Interviewer: The target is bacterial methylated-DNA--[protein]-cysteine S-methyltransferase: MASPFYAQVYALVRQIPPGKVMTYGQIAWLLDKPQGARAVGWALHQLTPEMDVPWQRVINAQGKCSTFLQLSSDYTQQERLEREGVLFDEKGVTDLQQYQWHPPNALIDAILNNV

The starting nanobody is: QVQLQESGGGLVQPGGSLRLSCAASGFTFSDNRMYWVRQAPEKGLEWVSTILPEGSYAYYKDSVKGRFTVSRDNAKNTLYLQMNSLKPEDAAQYYCAKMADPDEGDDGDYLEIVYRGQGTQVTVSS

In silico complex, binder last:
């Protein structure tokens, strides 16, 4: 059973629009764990395919994807994001200024109070 | 230090079977998700399968579903991959892998660190 923090991570990640991303550190900070990027990463690694969380939309602060796919598919994380319209350069880096999503405060408050 | 040793590869004909093993040491095997990945010549690393620490849930790349079965024996610190109905496209160097423990990551940014062994070669030829 997921901890309250893991459930909040999943709830937030489900809200990321297609074609947008968030970073591990951003998610952690918004959920009142400002040094919890590692915990966000670990929460996503606990996912199974049945949980239907769009984990592909979470990348690191360098604009780079995970080396390994946590959830099974025939596509890498970068390939999935490219299909959503996120562009990566030759080094596998995306422009966070263009693609990083900044959720409304009301959404964050709802997650913290109800999840 | 994390050590992973793959074995069990070999040459088989299309439709044949192989069982790969991975001996693990240097970490608490039963606490860790384990992965099988593979690399064919001129291709990047490709994810194959994941198995949860308790061994009750596993999932697979679509192209191997129904043909490959991952399993683990936590008492022996050993991971297995049973490969049936092998196809030429399954030929690759196969590796078992684990992610670094959460406290090995960097605060402020999550850096994914992966450990793997030397691999074992699977060749499928008619």
């Amino acid at each position: 059973m997921a901890s309250p923090f893991y459930a909040q991570v999943y709830a937030l990640v489900r809200q990321i629009p297609p074609g947008k991303v968030m970073t591990y550190g951003q998610i952690a900070w918004l959920l009142d764990k400002p040094q919890g990027a590692r915990a966000v990463g670990w929460a996503l690694h606990q996912l199974t395919p049945e949980m239907d969380v769009p984990w592909q939309r979470v990348i690191n602060a360098q604009g780079k994807c995970s080396t390994f796919l946590q959830l099974s598919s025939d596509y890498t994380q970068q390939e999935r994001l490219e299909r959503e319209g996120v562009l990566f350069d030759e080094k596998g880096v995306t422009d966070l200024q263009q693609y990083q999503w900044h959720p409304p405060n009301a959404l964050i408050d709802a997650i913290l109070n109800n999840v | 230090q994390v050590q992973l040793q793959e074995s069990g590869g070999g040459l088989v004909q299309p439709g044949g079977s192989l069982r790969l093993s991975c001996a693990a040491s240097g970490f608490t095997f039963s606490d860790n998700r384990m992965y099988w990945v593979r690399q064919a010549p001129e291709k990047g690393l490709e994810w194959v399968s994941t198995i949860l620490p308790e061994g009750s849930y596993a999932y697979y790349k679509d192209s191997v579903k129904g043909r490959f079965t991952v399993s683990r024996d936590n008492a022996k610190n050993t991971l297995y991959l049973q490969m049936n109905s092998l196809k030429p496209e399954d030929a690759a160097q196969y590796y078992c892998a684990k992610m670094a423990d959460p406290d090995e990551g960097d605060d402020g940014d999550y850096l994914e660190i992966v450990y793997r062994g030397q691999g074992t070669q699977v060749t499928v030829s008619s």

Designer: All structures and binding changes here are computed predictions, not measurements.

Interviewer: Numbering sequentially, the binder's CDR3 residue Asp107 has no steady target contact. Say we engineer in Asp107Glu: gain, loss, or no real change?

Designer: No real change is predicted, though the pose is uncertain. Keeping the charge may be enough. The start remains the running best.

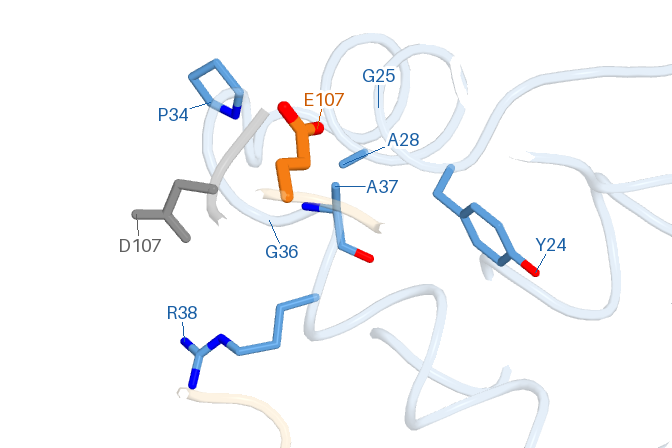
Asp107Glu near target Ala37 and Arg38, overlaid on the earlier pose, with the old side chain gray, the new orange and target residues blue. Throughout, dashed lines are the polar contacts of just the one model drawn; the description keeps to bonds found in a majority of the models.

Interviewer: Binder Tyr59 in CDR2 touches target Pro49, Leu71 and Ser72. CDR3's Glu112 hydrogen-bonds to target His45, Ser66 and the Thr67 and Phe68 backbone. Does Tyr59Asn+Glu112Lys hurt?

Designer: Yes, predicted binding suffers, and no reliable pose emerges. Losing the ring or reversing the charge could be responsible.

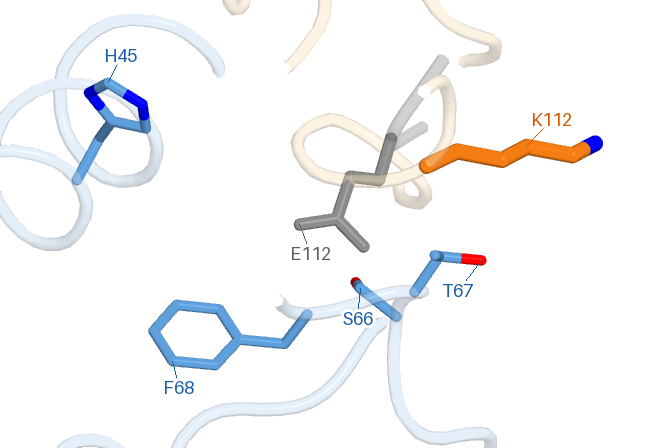
Glu112Lys beside target His45, Ser66, Thr67 and Phe68.

Interviewer: CDR1's Arg33 hydrogen-bonds to the target backbone at His45, Gln46 and Leu47. Should Arg33Tyr leave binding intact, or change it?

Designer: The prediction is a change for the worse, with an unsettled pose. Tyrosine probably cannot reach several backbone carbonyls as arginine can.

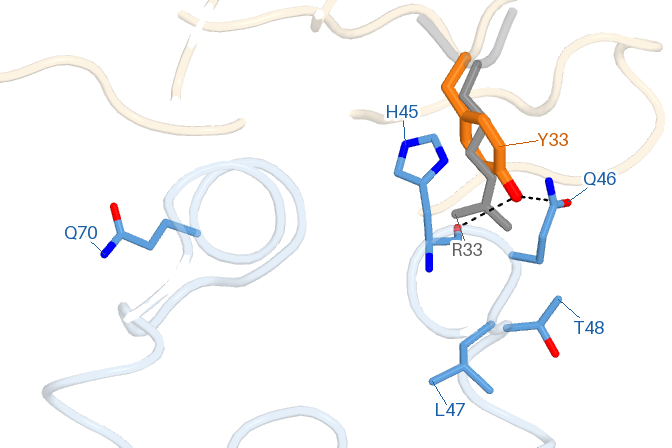
Arg33Tyr beside target His45, Gln46 and Leu47.

Interviewer: CDR3's Asp109 touches target Ala61 and hydrogen-bonds to its backbone. Should Asp109Ile improve the binder?

Designer: No, expect a decline. The new contacts are unclear, but isoleucine's side chain cannot hydrogen-bond, which may explain it.

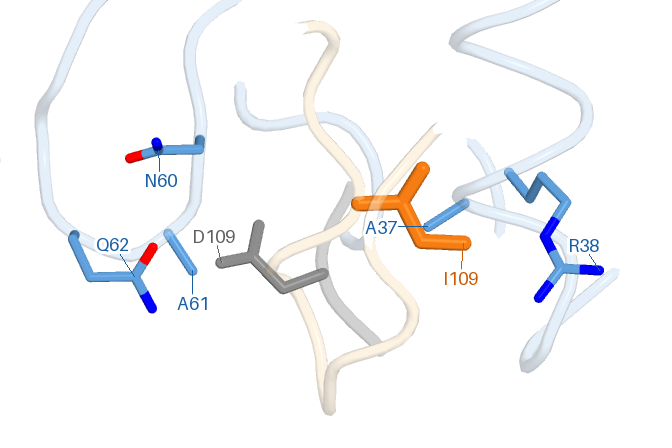
Asp109Ile near target Asn60, Ala61 and Gln62.

Interviewer: Take binder Tyr59 by target Pro49 again, and binder Glu112 by target His45. Is Tyr59Asn+Glu112Leu an improvement?

Designer: No, it's a predicted step backward, without a dependable pose. Leucine, like lysine, lacks glutamate's hydrogen-bond acceptors, but the shared Tyr59Asn could explain both designs.

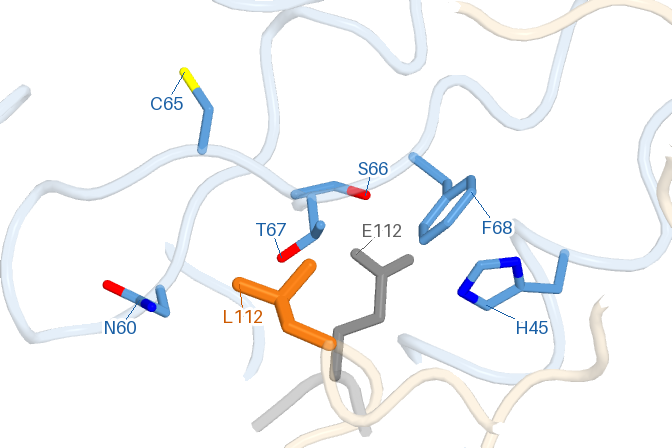
Glu112Leu overlaid on the earlier pose, near target His45 and Ser66.

Interviewer: CDR3's Pro102 touches target Arg38 and Trp42, its backbone bonding to that arginine, while binder Asp109 holds target Ala61. Does Pro102Ser+Asp109Leu at least match the running best?

Designer: No, it's predicted to fall short, and its placement is uncertain. Serine may loosen the loop, or leucine may forfeit aspartate's hydrogen bond.

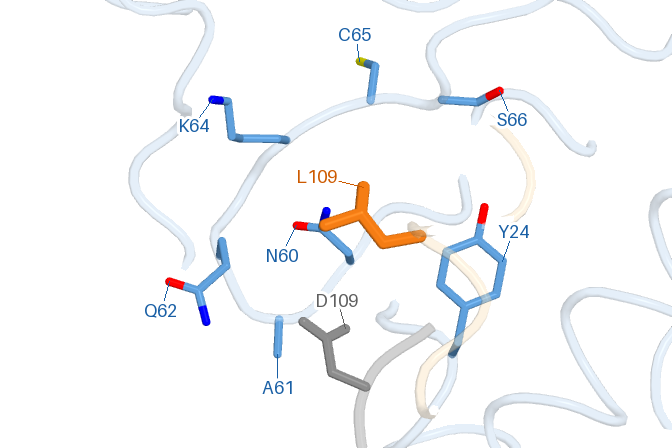
Asp109Leu overlaid on the earlier pose, near target Asn60 and Ala61.

Interviewer: CDR3's Leu111 makes no consistent target contact. With Leu111Thr, gain, loss, or no real change?

Designer: A predicted gain, making this the running best. Threonine has no steady contact either, so it may act through loop shape. Binder Asp109, Glu112 and Val114 gain contact with target Asn60, Thr67 and Leu69 respectively, though that glutamate loses its hydrogen bonds to target Ser66 and Thr67.

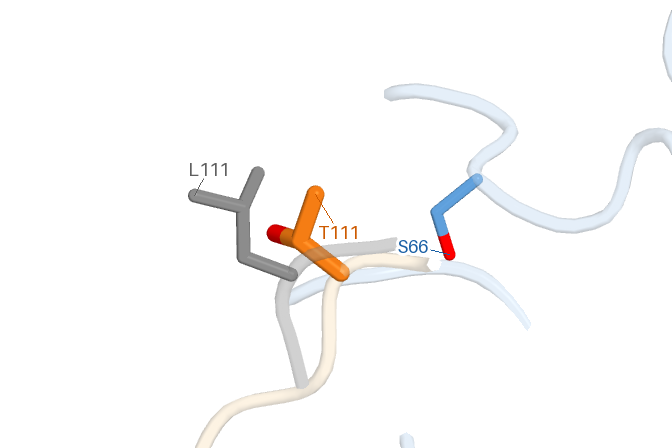
Leu111Thr near target Ser66.

Interviewer: CDR3's Asp106 only grazes target Arg38. Before I order Asp106Leu, does it hurt?

Designer: Yes, modelled binding suffers. Leucine brushes target Gln35 instead, and packing around target Phe68 rearranges. Losing a negative charge near the arginine may be the cost.

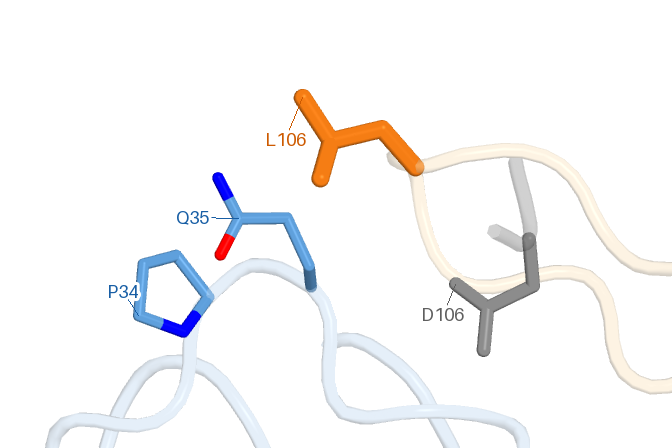
Asp106Leu near target Pro34 and Gln35, with the old binder overlaid on the new pose.

Interviewer: Binder Arg33 holds the target backbone from His45 to Leu47, and binder Asp106 skims target Arg38. Does Arg33His+Asp106Asn leave binding intact?

Designer: Expect a change for the worse. Of those backbone bonds, histidine keeps only the one to target His45. Asparagine stays peripheral, and binder Lys61 loses its salt bridge to target Asp74. Either substitution could be responsible.

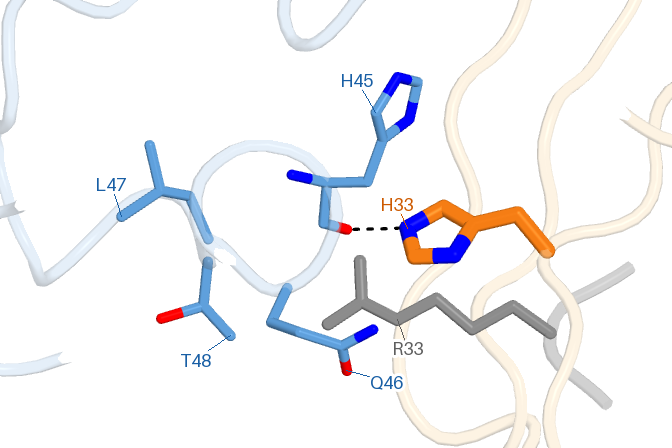
Arg33His beside target His45, Gln46 and Leu47.

Interviewer: Binder Tyr59 rests against target Pro49, while CDR3's Ile113 has no stable contact. Should Tyr59Val+Ile113Leu improve things?

Designer: No, expect a large decline, with no trustworthy pose. Valine may be too short to reach the proline, though leucine could also disturb CDR3.

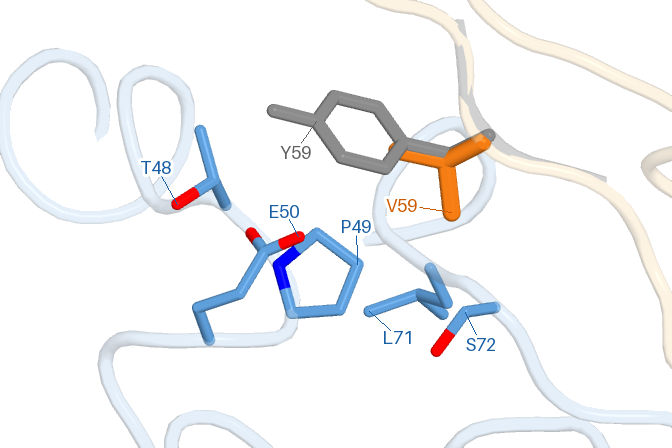
Tyr59Val overlaid on the earlier pose, near target Pro49 and Glu50.

Interviewer: CDR3's Asp106 and Gly108 lightly touch target Arg38 and Ala37 respectively. Is Asp106Ser+Gly108Leu an improvement?

Designer: No, it's a predicted step backward. Serine still grazes the arginine and leucine meets target Gln35, but binder Glu112 loses contact with target Thr67 and Phe68. Lost charge or lost glycine flexibility might shift the loop.

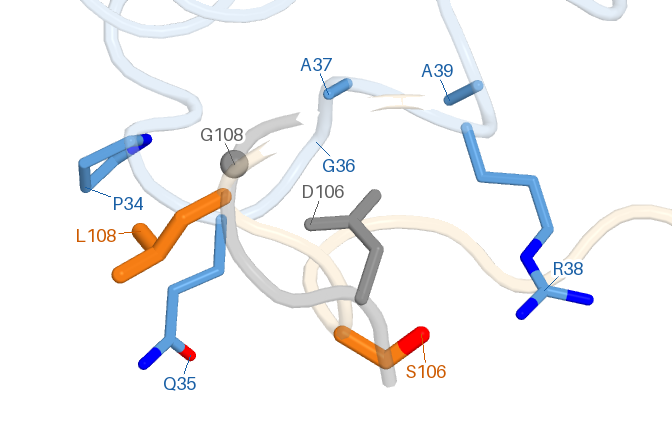
Asp106Ser+Gly108Leu near target Gln35, Ala37 and Arg38.

Interviewer: CDR3's Val114 sits against target Leu69. I need something as good as the running best. Does Val114Tyr clear that bar?

Designer: No, it's predicted to fall far short. The pose is unresolved, but a bulky ring may crowd a spot that fits valine.

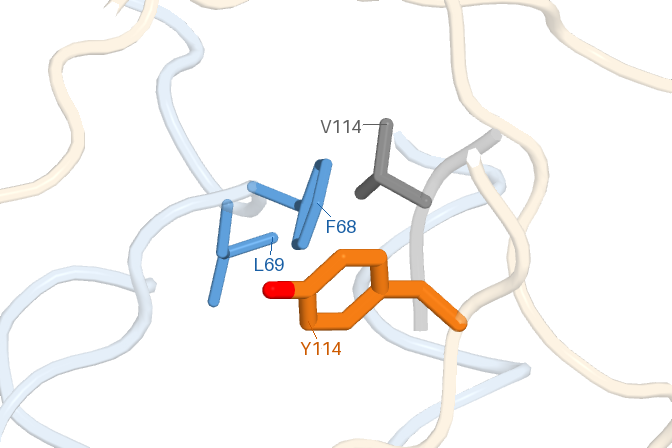
Val114Tyr beside target Phe68 and Leu69.

Interviewer: CDR2's Tyr57 has no steady contact in the running best. Say we introduce Tyr57Lys: gain, loss, or neither?

Designer: A predicted gain, so it joins Leu111Thr in the running best. Lysine forms a salt bridge with target Glu50, which also gains a hydrogen bond from binder Tyr59. Complementing that acid probably helps.

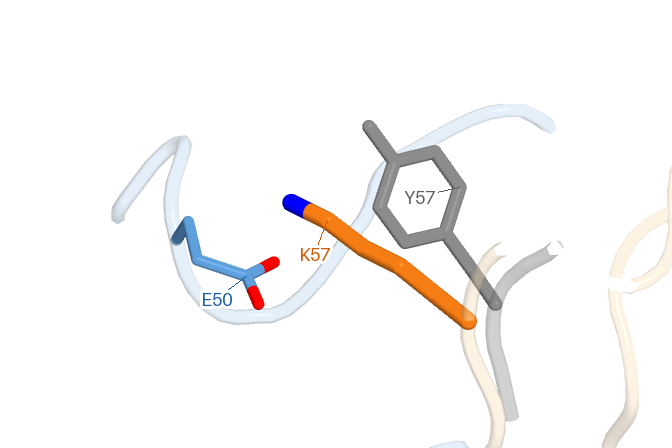
Tyr57Lys beside target Glu50.

Interviewer: CDR3's Tyr110 lies against target Tyr24, Arg38 and Gly41, its backbone bonding to target Ser66. Does Tyr110Ile hurt?

Designer: Yes, predicted binding suffers. Isoleucine touches target Tyr24, Ala37 and Arg38 but misses Gly41, and binder Gly105 and Asp106 lose backbone bonds to that arginine. A flat ring probably fits better against the helix at the glycine.

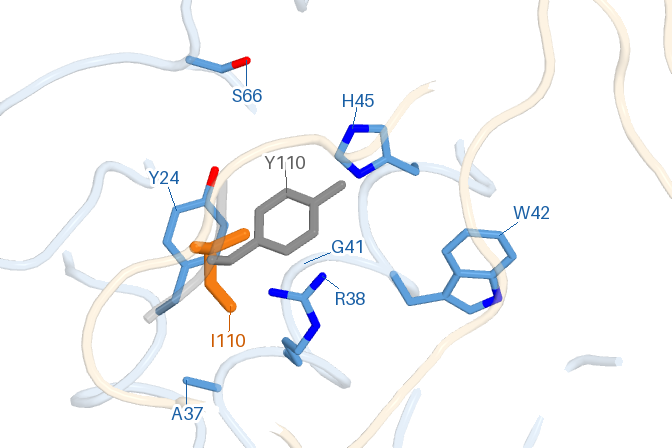
Tyr110Ile among target Tyr24, Ala37, Arg38 and Gly41.

Interviewer: Would Tyr110Gln, replacing that same ring against target Tyr24, leave binding intact?

Designer: It's predicted to become far worse. Glutamine makes no lasting target contact. This site seems to want hydrophobic bulk, which isoleucine partly supplies and polar glutamine does not.

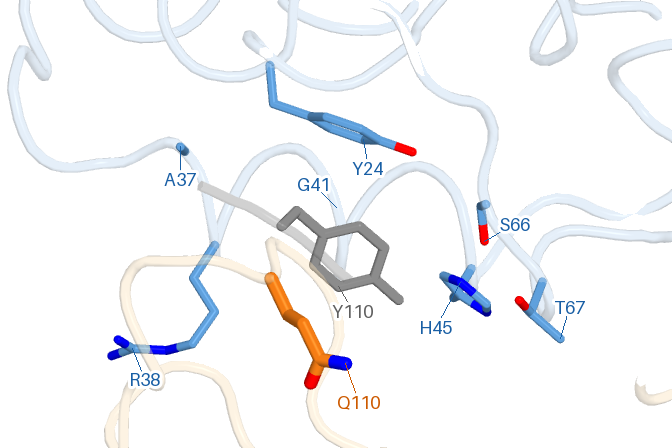
Tyr110Gln near target Tyr24, Arg38 and Gly41.

Interviewer: In CDR3, Met99 touches target His45 and Leu69, and the binder's Gly105 backbone hydrogen-bonds to target Arg38. Should Met99Ile+Gly105Tyr improve the binder?

Designer: Yes, improvement is expected, and both enter the running best. Isoleucine keeps methionine's partners and adds target Gln70, while tyrosine retains the backbone bond and leans against the arginine. Added packing may explain the gain, but neither substitution can be credited alone.

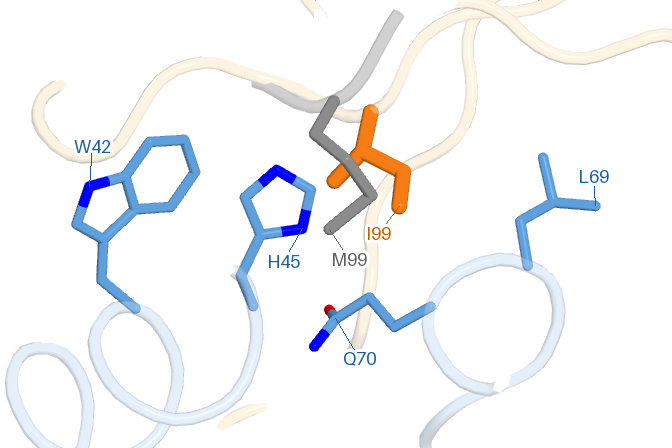
Met99Ile among target Trp42, His45, Leu69 and Gln70.

Interviewer: Binder Arg33 still bonds to the target's His45, Gln46 and Leu47 backbone. Is Arg33Tyr an improvement in this background?

Designer: No, it's a large predicted step backward. Tyrosine touches target Gln46 but makes none of those hydrogen bonds, suggesting that they anchor the binder.

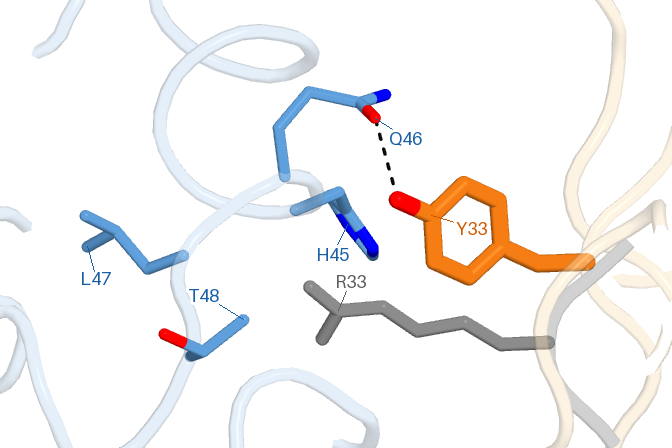
Arg33Tyr near target His45, Gln46, Leu47 and Thr48.

Interviewer: Binder Tyr59 touches target Pro49 and Glu50, hydrogen-bonding to the latter. Is Tyr59Met at least as good as the running best?

Designer: No, it falls short in the prediction. Methionine keeps the proline contact but loses the glutamate, probably because it lacks tyrosine's ring and hydroxyl.

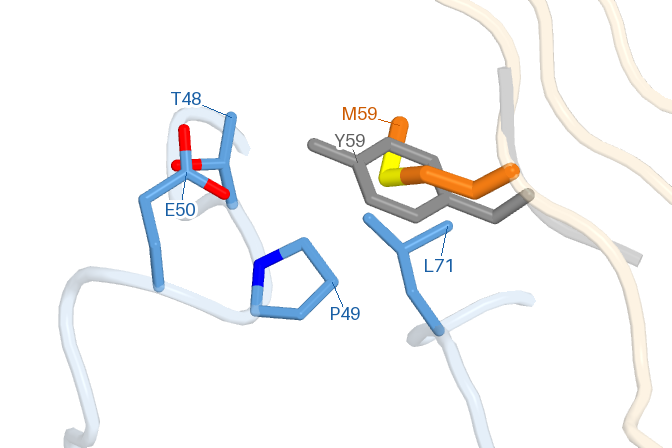
Tyr59Met beside target Pro49 and Glu50.

Interviewer: Which design ranks best overall?

Designer: Leu111Thr+Tyr57Lys+Met99Ile+Gly105Tyr, predicted to bind far better than the start and modelled with a confident interface: QVQLQESGGGLVQPGGSLRLSCAASGFTFSDNRMYWVRQAPEKGLEWVSTILPEGSKAYYKDSVKGRFTVSRDNAKNTLYLQMNSLKPEDAAQYYCAKIADPDEYDDGDYTEIVYRGQGTQVTVSS

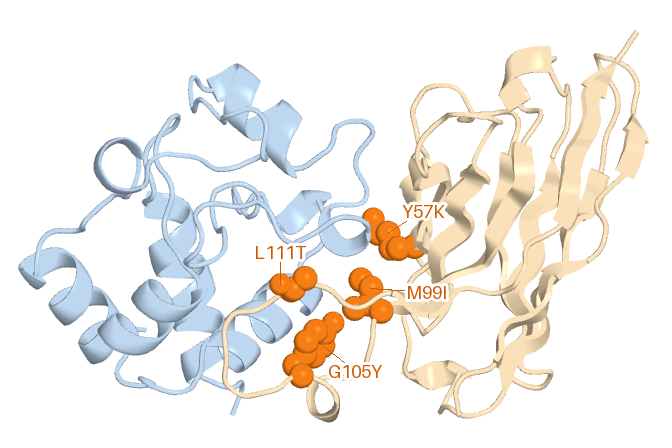
The final complex, with the target pale blue, the binder pale orange and side chains differing from the start as orange spheres.

Interviewer: What does this target want from a binder?

Designer: The predictions favor arginine at binder position 33 for the target's His45 to Leu47 backbone, and lysine at 57 with tyrosine at 59 for target Glu50. In CDR3, they favor tyrosine at 110 against target Tyr24 and Gly41, threonine over leucine at 111, and compact valine at 114 against target Leu69. Binder Ile99 and Tyr105 are favored as a pair. Binder Asp109 and Glu112 hydrogen-bond to the target backbone, although the glutamate is never substituted alone.

The substitutions to avoid are those that trade polar contacts for plain bulk, put aliphatic side chains at binder positions 106 or 109, remove the rings at 59 or 110, or add a large ring at 114.